The binder covers a largely helical patch, rich in arginine and edged by a short loop, on a Transcription regulator AsnC/Lrp ligand binding domain-containing protein from a Candidatus Bathyarchaeota archaeon. Every structure and binding outcome here is computed, not measured.

Target: MRAYILVDIQPGRESDILTHLATVEGIVYADVVHGAFDLVVVLEGDPETIDKTIMRIRRLPYVKKTESMLSFHPTSWEELSYELSSGTMAKSRVERT

Starting antibody Fv: VH: QVQLKESGPDLVQPSQTLSLTCTVSGFSVTDYLMHWVRQPPGKGLEWVGTLLYDGDADYNSALKSRLSISRDTSKNQVFLKLSSLETEDTAMYYCTRVDYLDKKGEAADYWGQGTSVTVSS VL: DIQMTQTTSSLSASLGDRVTFSCRASQDIDGELNWYQQKPDGTVKLLIFYASKLQSGVPSRFSGSGSGTDYSLTIANLEQEDFATYFCQQYDDLSYTFGSGTKLEIK

Numbering runs sequentially along each chain. Binder residues are marked heavy or light; all others are the target's. Initially, heavy L33, L52, Y53 and D58 and light L94 and Y96 surround R59, while heavy CDR-H3 reaches T19 and H20. Each variant is compared with the parent, the best design so far.

## Variant 1

Problem: What does heavy Y100W/K103P do in CDR-H3?

Solution: Predicted binding is stronger, and both replacements carry forward. Heavy W100 keeps tyrosine's packing on H20, L60 and P61 and adds a hydrogen bond to the R59 backbone. Heavy P103 still rests on T19 and gains a backbone hydrogen bond to H20. Either could be responsible.

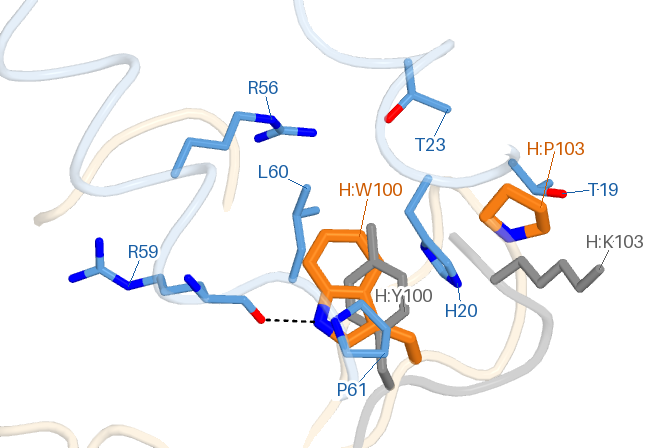
Heavy Y100W/K103P near T19, H20, R59, L60 and P61, with old side chains gray, new ones orange and target residues blue. Only one of the repeated predictions is pictured each time, with dashes for its possible hydrogen bonds; the description keeps to bonds found in a majority of the models.

## Variant 2

Problem: How does heavy D54E/P103Y fare?

Solution: Predicted affinity is about level, so the parent stays. In CDR-H2, heavy E54 preserves the R58 salt bridge and reaches K65 and T66. Heavy Y103 packs on T19 and H20 but loses the backbone hydrogen bond. Gains and losses may cancel.

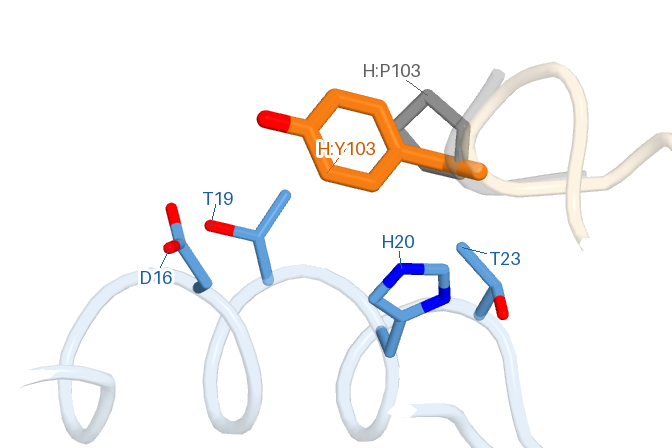
Heavy P103Y near T19 and H20.

## Variant 3

Problem: What follows from heavy D31A in CDR-H1?

Solution: The replacement is computed to be neutral and is not kept. Aspartate only grazes Q10 and alanine makes no lasting contact, so little seems at stake.

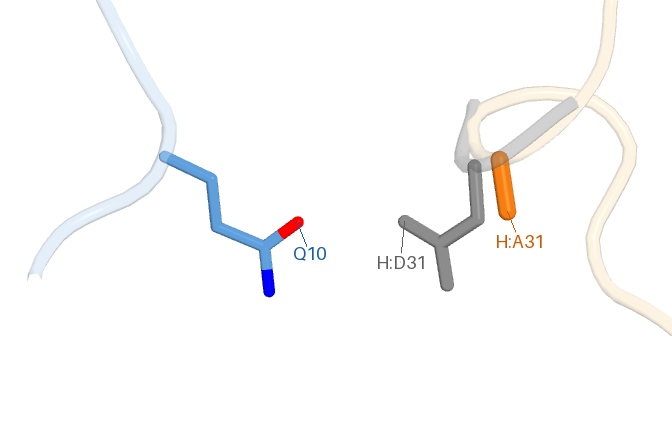
Heavy D31A near Q10.

## Variant 4

Problem: What does light Y91F/Y96G do in CDR-L3?

Solution: It is expected to hurt greatly and is dropped. In the parent, light Y91 brushes R56, while light Y96 packs against R59 and hydrogen-bonds to it. Losing that ring and hydroxyl is a plausible cause, but the variant cannot be placed reliably on the target.

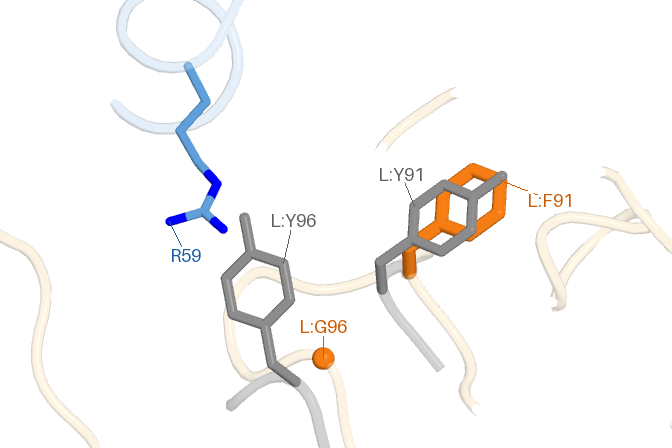
Light Y91F/Y96G near R59.

## Variant 5

Problem: How does heavy Y53V/D54W in CDR-H2 compare?

Solution: Predicted affinity falls, and the parent stands. Heavy Y53 hydrogen-bonds to the R59 backbone and lies against R59, L60, P61 and V63; the shorter valine holds none of these. Heavy W54 trades the R58 salt bridge for packing on K64, although heavy D58 now pairs with R58.

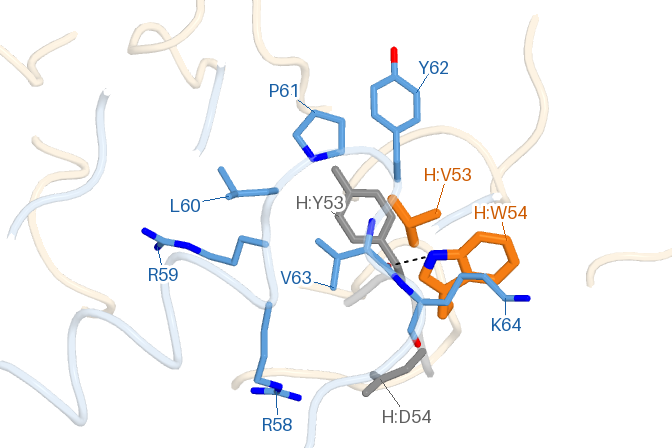
Heavy Y53V/D54W near R58 to K64.

## Variant 6

Problem: What happens with heavy Y53W and light Y91D?

Solution: Predicted binding is much weaker, so neither is kept. Heavy W53 covers L60 through V63 but loses tyrosine's hydrogen bond and packing at R59. Light 91 still only skims R56, though exchanging a ring for a charge could disturb the binder itself.

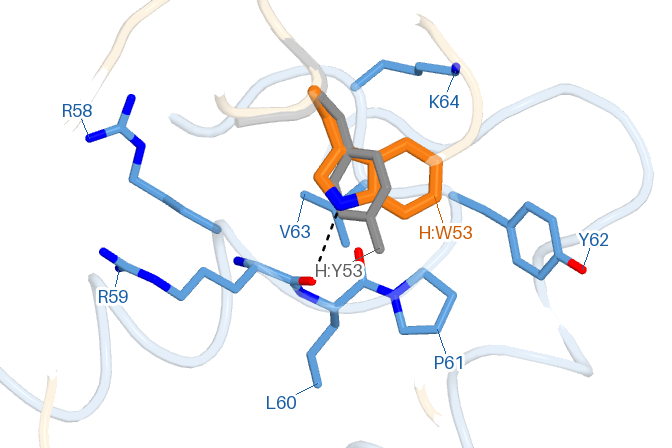
Heavy Y53W near R58 to K64.

## Variant 7

Problem: What is the effect of heavy D58H in CDR-H2?

Solution: It is computed to be favorable and joins the parent. Histidine keeps the packing on M55 and gives up a salt bridge to R59. That arginine instead gains a salt bridge with heavy E106, packing from heavy W100 and a hydrogen bond to the light Y91 backbone. Removing one partner apparently frees R59 for a better arrangement.

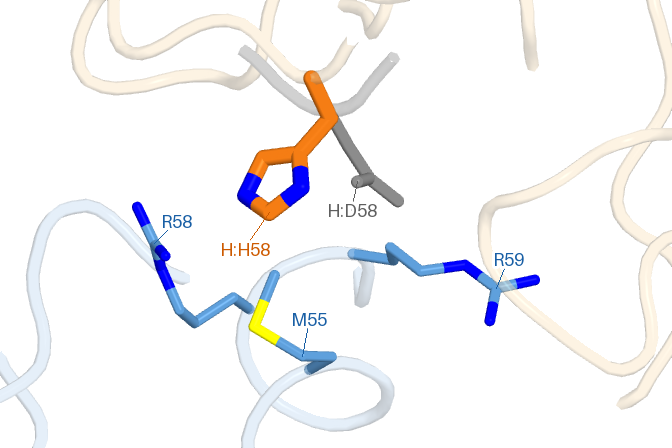
Heavy D58H near M55, R58 and R59.

## Variant 8

Problem: How does heavy Y53R/H58D fare?

Solution: The pair is expected to hurt and is discarded. Heavy R53 hydrogen-bonds to the R59 and L60 backbones but, of tyrosine's packing partners, retains only P61. Heavy D58 restores its salt bridge, while heavy W100 and light Y91 lose their hydrogen bonds with R59. Undoing the previous gain probably contributes.

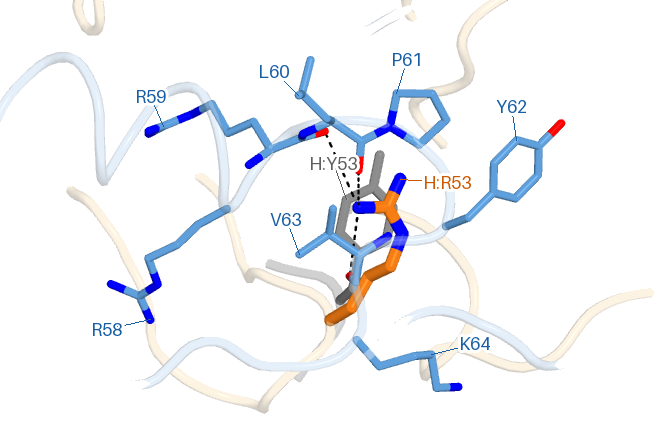
Heavy Y53R near R58 to K64.

## Variant 9

Problem: What do heavy W100I and light D93G do together?

Solution: Predicted affinity falls sharply, and the parent remains. Heavy W100 spans H20, R56, R59, L60 and P61; isoleucine reaches only P61 and cannot replace the indole's hydrogen bond. Light 93 is marginal before and after, but light Y91 and L94 lose their hold on R59. Losing the broad ring is the likelier cause, though glycine may loosen CDR-L3.

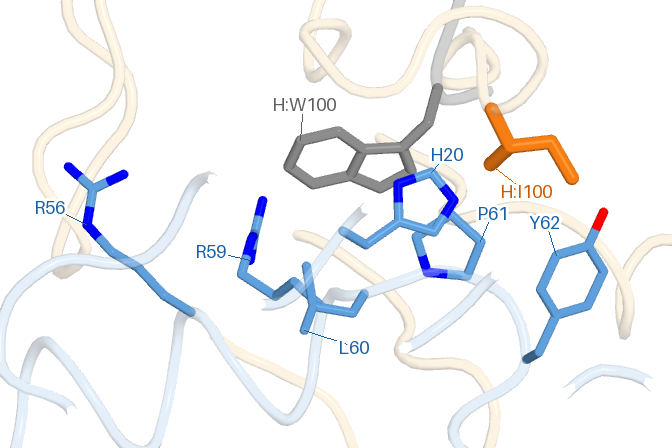
Heavy W100I near H20, R56 and R59 to Y62.

## Variant 10

Problem: What does heavy K104R do in CDR-H3?

Solution: Predicted binding is essentially unchanged, so lysine stays. Both long side chains lie against T23. Arginine also brings its positive charge near R56, with no evident net cost.

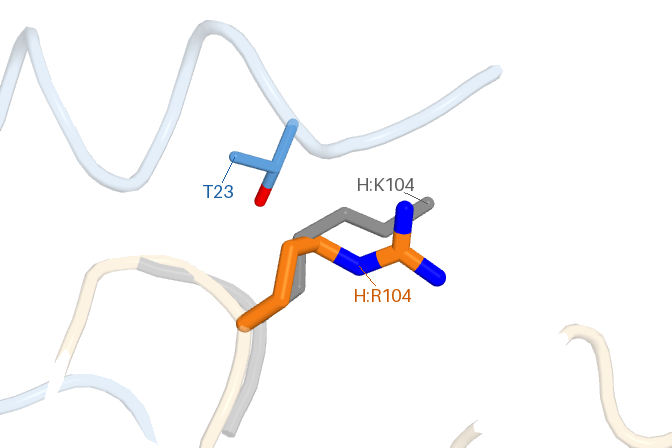
Heavy K104R near T23.

## Variant 11

Problem: How does heavy D102Y in CDR-H3 compare?

Solution: It is expected to make little difference and is left out. Either residue only brushes H20, suggesting a peripheral position. A new salt bridge between heavy D31 and K64 brings no clear benefit.

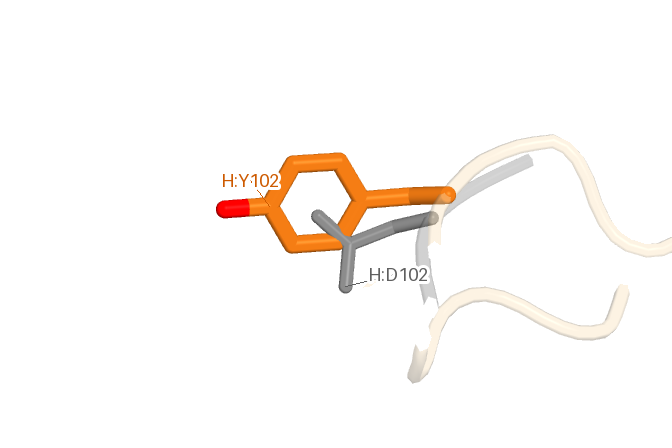
Heavy D102Y, with no target residue close enough to draw.

## Variant 12

Problem: What follows from heavy D54N and light Y96L?

Solution: The combination is computed to be unfavorable and is set aside. Uncharged heavy N54 leaves R58 for K64, and light L96 cannot supply tyrosine's hydrogen bond to R59. The binder shifts, also breaking the heavy D56 salt bridge to R58 and the heavy Y53 hydrogen bond to R59.

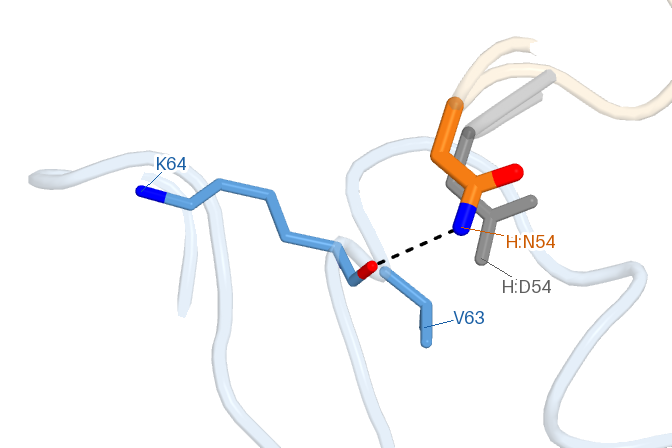
Heavy D54N near V63 and K64, with the old binder laid onto the new pose.

## Variant 13

Problem: What happens with heavy L33W in CDR-H1?

Solution: Predicted binding is far weaker, and leucine stays. Leucine sits against R59, where tryptophan may be too bulky. The variant yields no trustworthy complex, so crowding remains an inference.

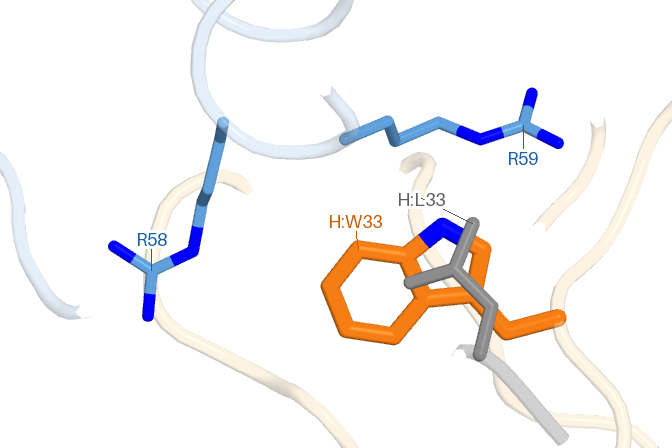
Heavy L33W near R58 and R59.

## Variant 14

Problem: What does heavy L52F/D99N do across CDR-H2 and CDR-H3?

Solution: Predicted affinity rises, and both replacements enter the parent. Heavy L52 contacts only R58, whereas phenylalanine packs on R58 and R59; flat rings suit arginine's planar, charged end. Heavy Y53 lets go of P61, and heavy H58 of M55. Heavy 99 has no stable target contact either way, but an indirect contribution cannot be excluded.

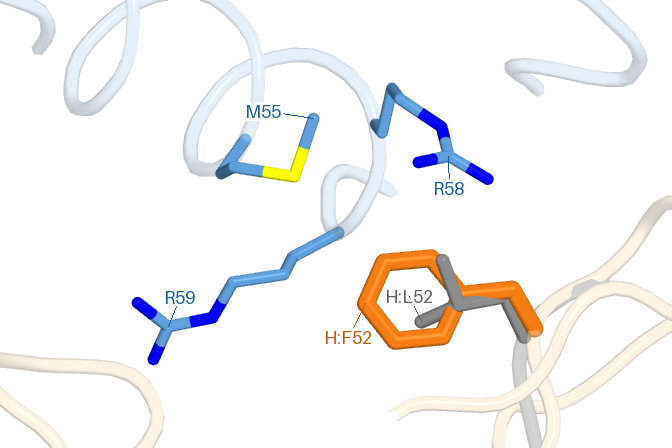
Heavy L52F near M55, R58 and R59.

## Variant 15

Problem: How do heavy D56T and light Y96A fare?

Solution: They are expected to hurt and are not kept. In CDR-H2, heavy T56 reduces the R58 salt bridge to a hydrogen bond. Light A96 loses both packing and hydrogen bonding with R59. Each arginine loses support, so the cost cannot be assigned to one replacement.

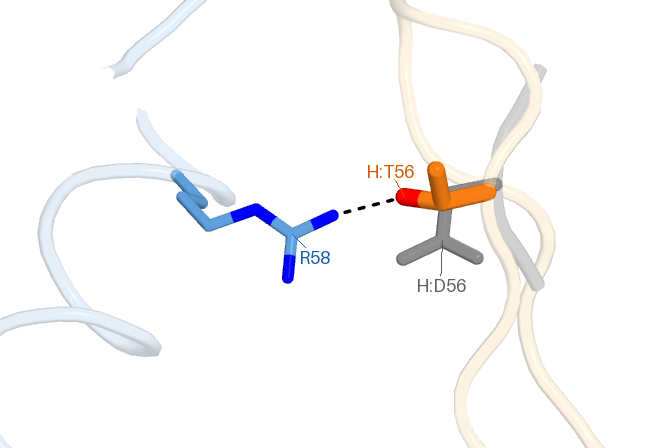
Heavy D56T near R58.

## Variant 16

Problem: What is the effect of heavy Y53F?

Solution: Predicted binding is weaker, so tyrosine stays. Without the hydroxyl, the hydrogen bonds to the R59 and L60 backbones vanish, and the ring moves from those residues to Y62, V63 and K64. This lone replacement suggests that the hydroxyl anchors the ring.

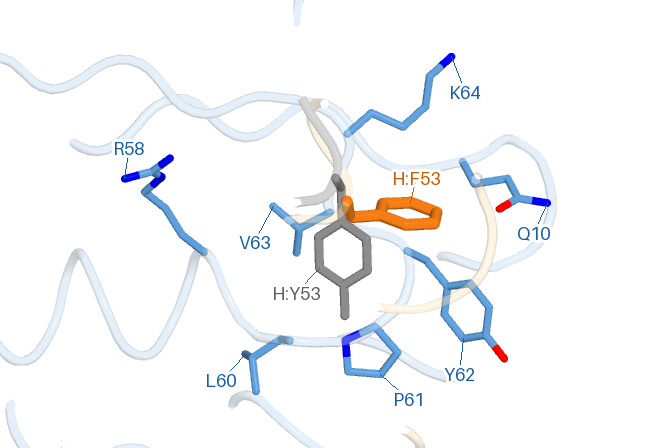
Heavy Y53F near R58 and L60 to K64.

## Variant 17

Problem: What does heavy W100Y/P103G do?

Solution: It is computed to be strongly unfavorable and is dropped. The binder docks differently: heavy 100 leaves H20 and R59 to P61 for D51, I54 and M55, while heavy 103 leaves T19 for a backbone hydrogen bond to S68. Tyrosine occupies the original site in the starting design, so glycine's flexibility may share responsibility.

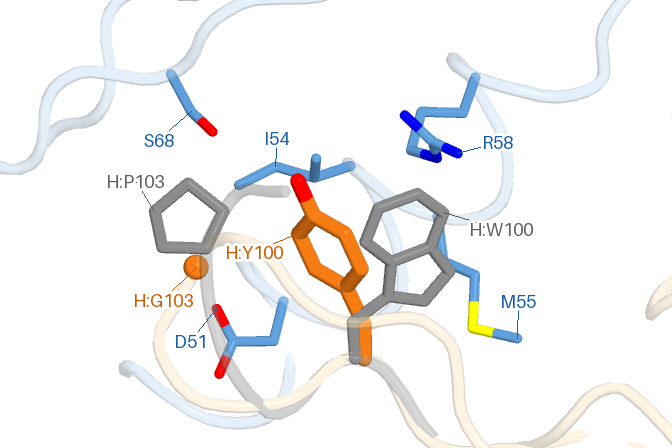
Heavy W100Y/P103G near D51, I54, M55 and S68, with the old binder laid onto the new pose.

## What the target wants

The best design is variant 14, carrying heavy L52F/D58H/D99N/Y100W/K103P. Its predicted binding is much stronger than the starting design's, with moderate confidence in the modelled interface.

Final Fv: VH: QVQLKESGPDLVQPSQTLSLTCTVSGFSVTDYLMHWVRQPPGKGLEWVGTLFYDGDAHYNSALKSRLSISRDTSKNQVFLKLSSLETEDTAMYYCTRVNWLDPKGEAADYWGQGTSVTVSS VL: DIQMTQTTSSLSASLGDRVTFSCRASQDIDGELNWYQQKPDGTVKLLIFYASKLQSGVPSRFSGSGSGTDYSLTIANLEQEDFATYFCQQYDDLSYTFGSGTKLEIK

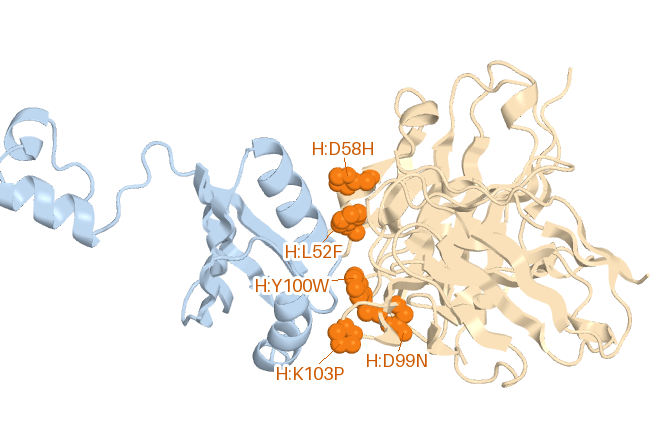
The final complex, with the target pale blue, the binder pale orange and side chains that differ from the start as orange spheres.

The predictions favor enclosing R59 with heavy L33, aromatic heavy F52 and W100, light L94 and Y96, and acidic heavy E106. Heavy Y53 and W100 pair a ring with a hydrogen-bond donor for the target's backbone. Acids at heavy 54 and 56 meet R58, and light E32 meets R56, yet histidine is preferred to aspartate at heavy 58. Heavy P103 suits the T19 edge, where tyrosine also appears tolerated.

Heavy 31, 102 and 104 accept the replacements tried without predicted gain. The predictions argue against tryptophan at heavy 33 and against removing the heavy Y53 hydroxyl. From paired replacements only, they also discourage shrinking heavy W100 or light Y96 and neutralizing the acids beside R58.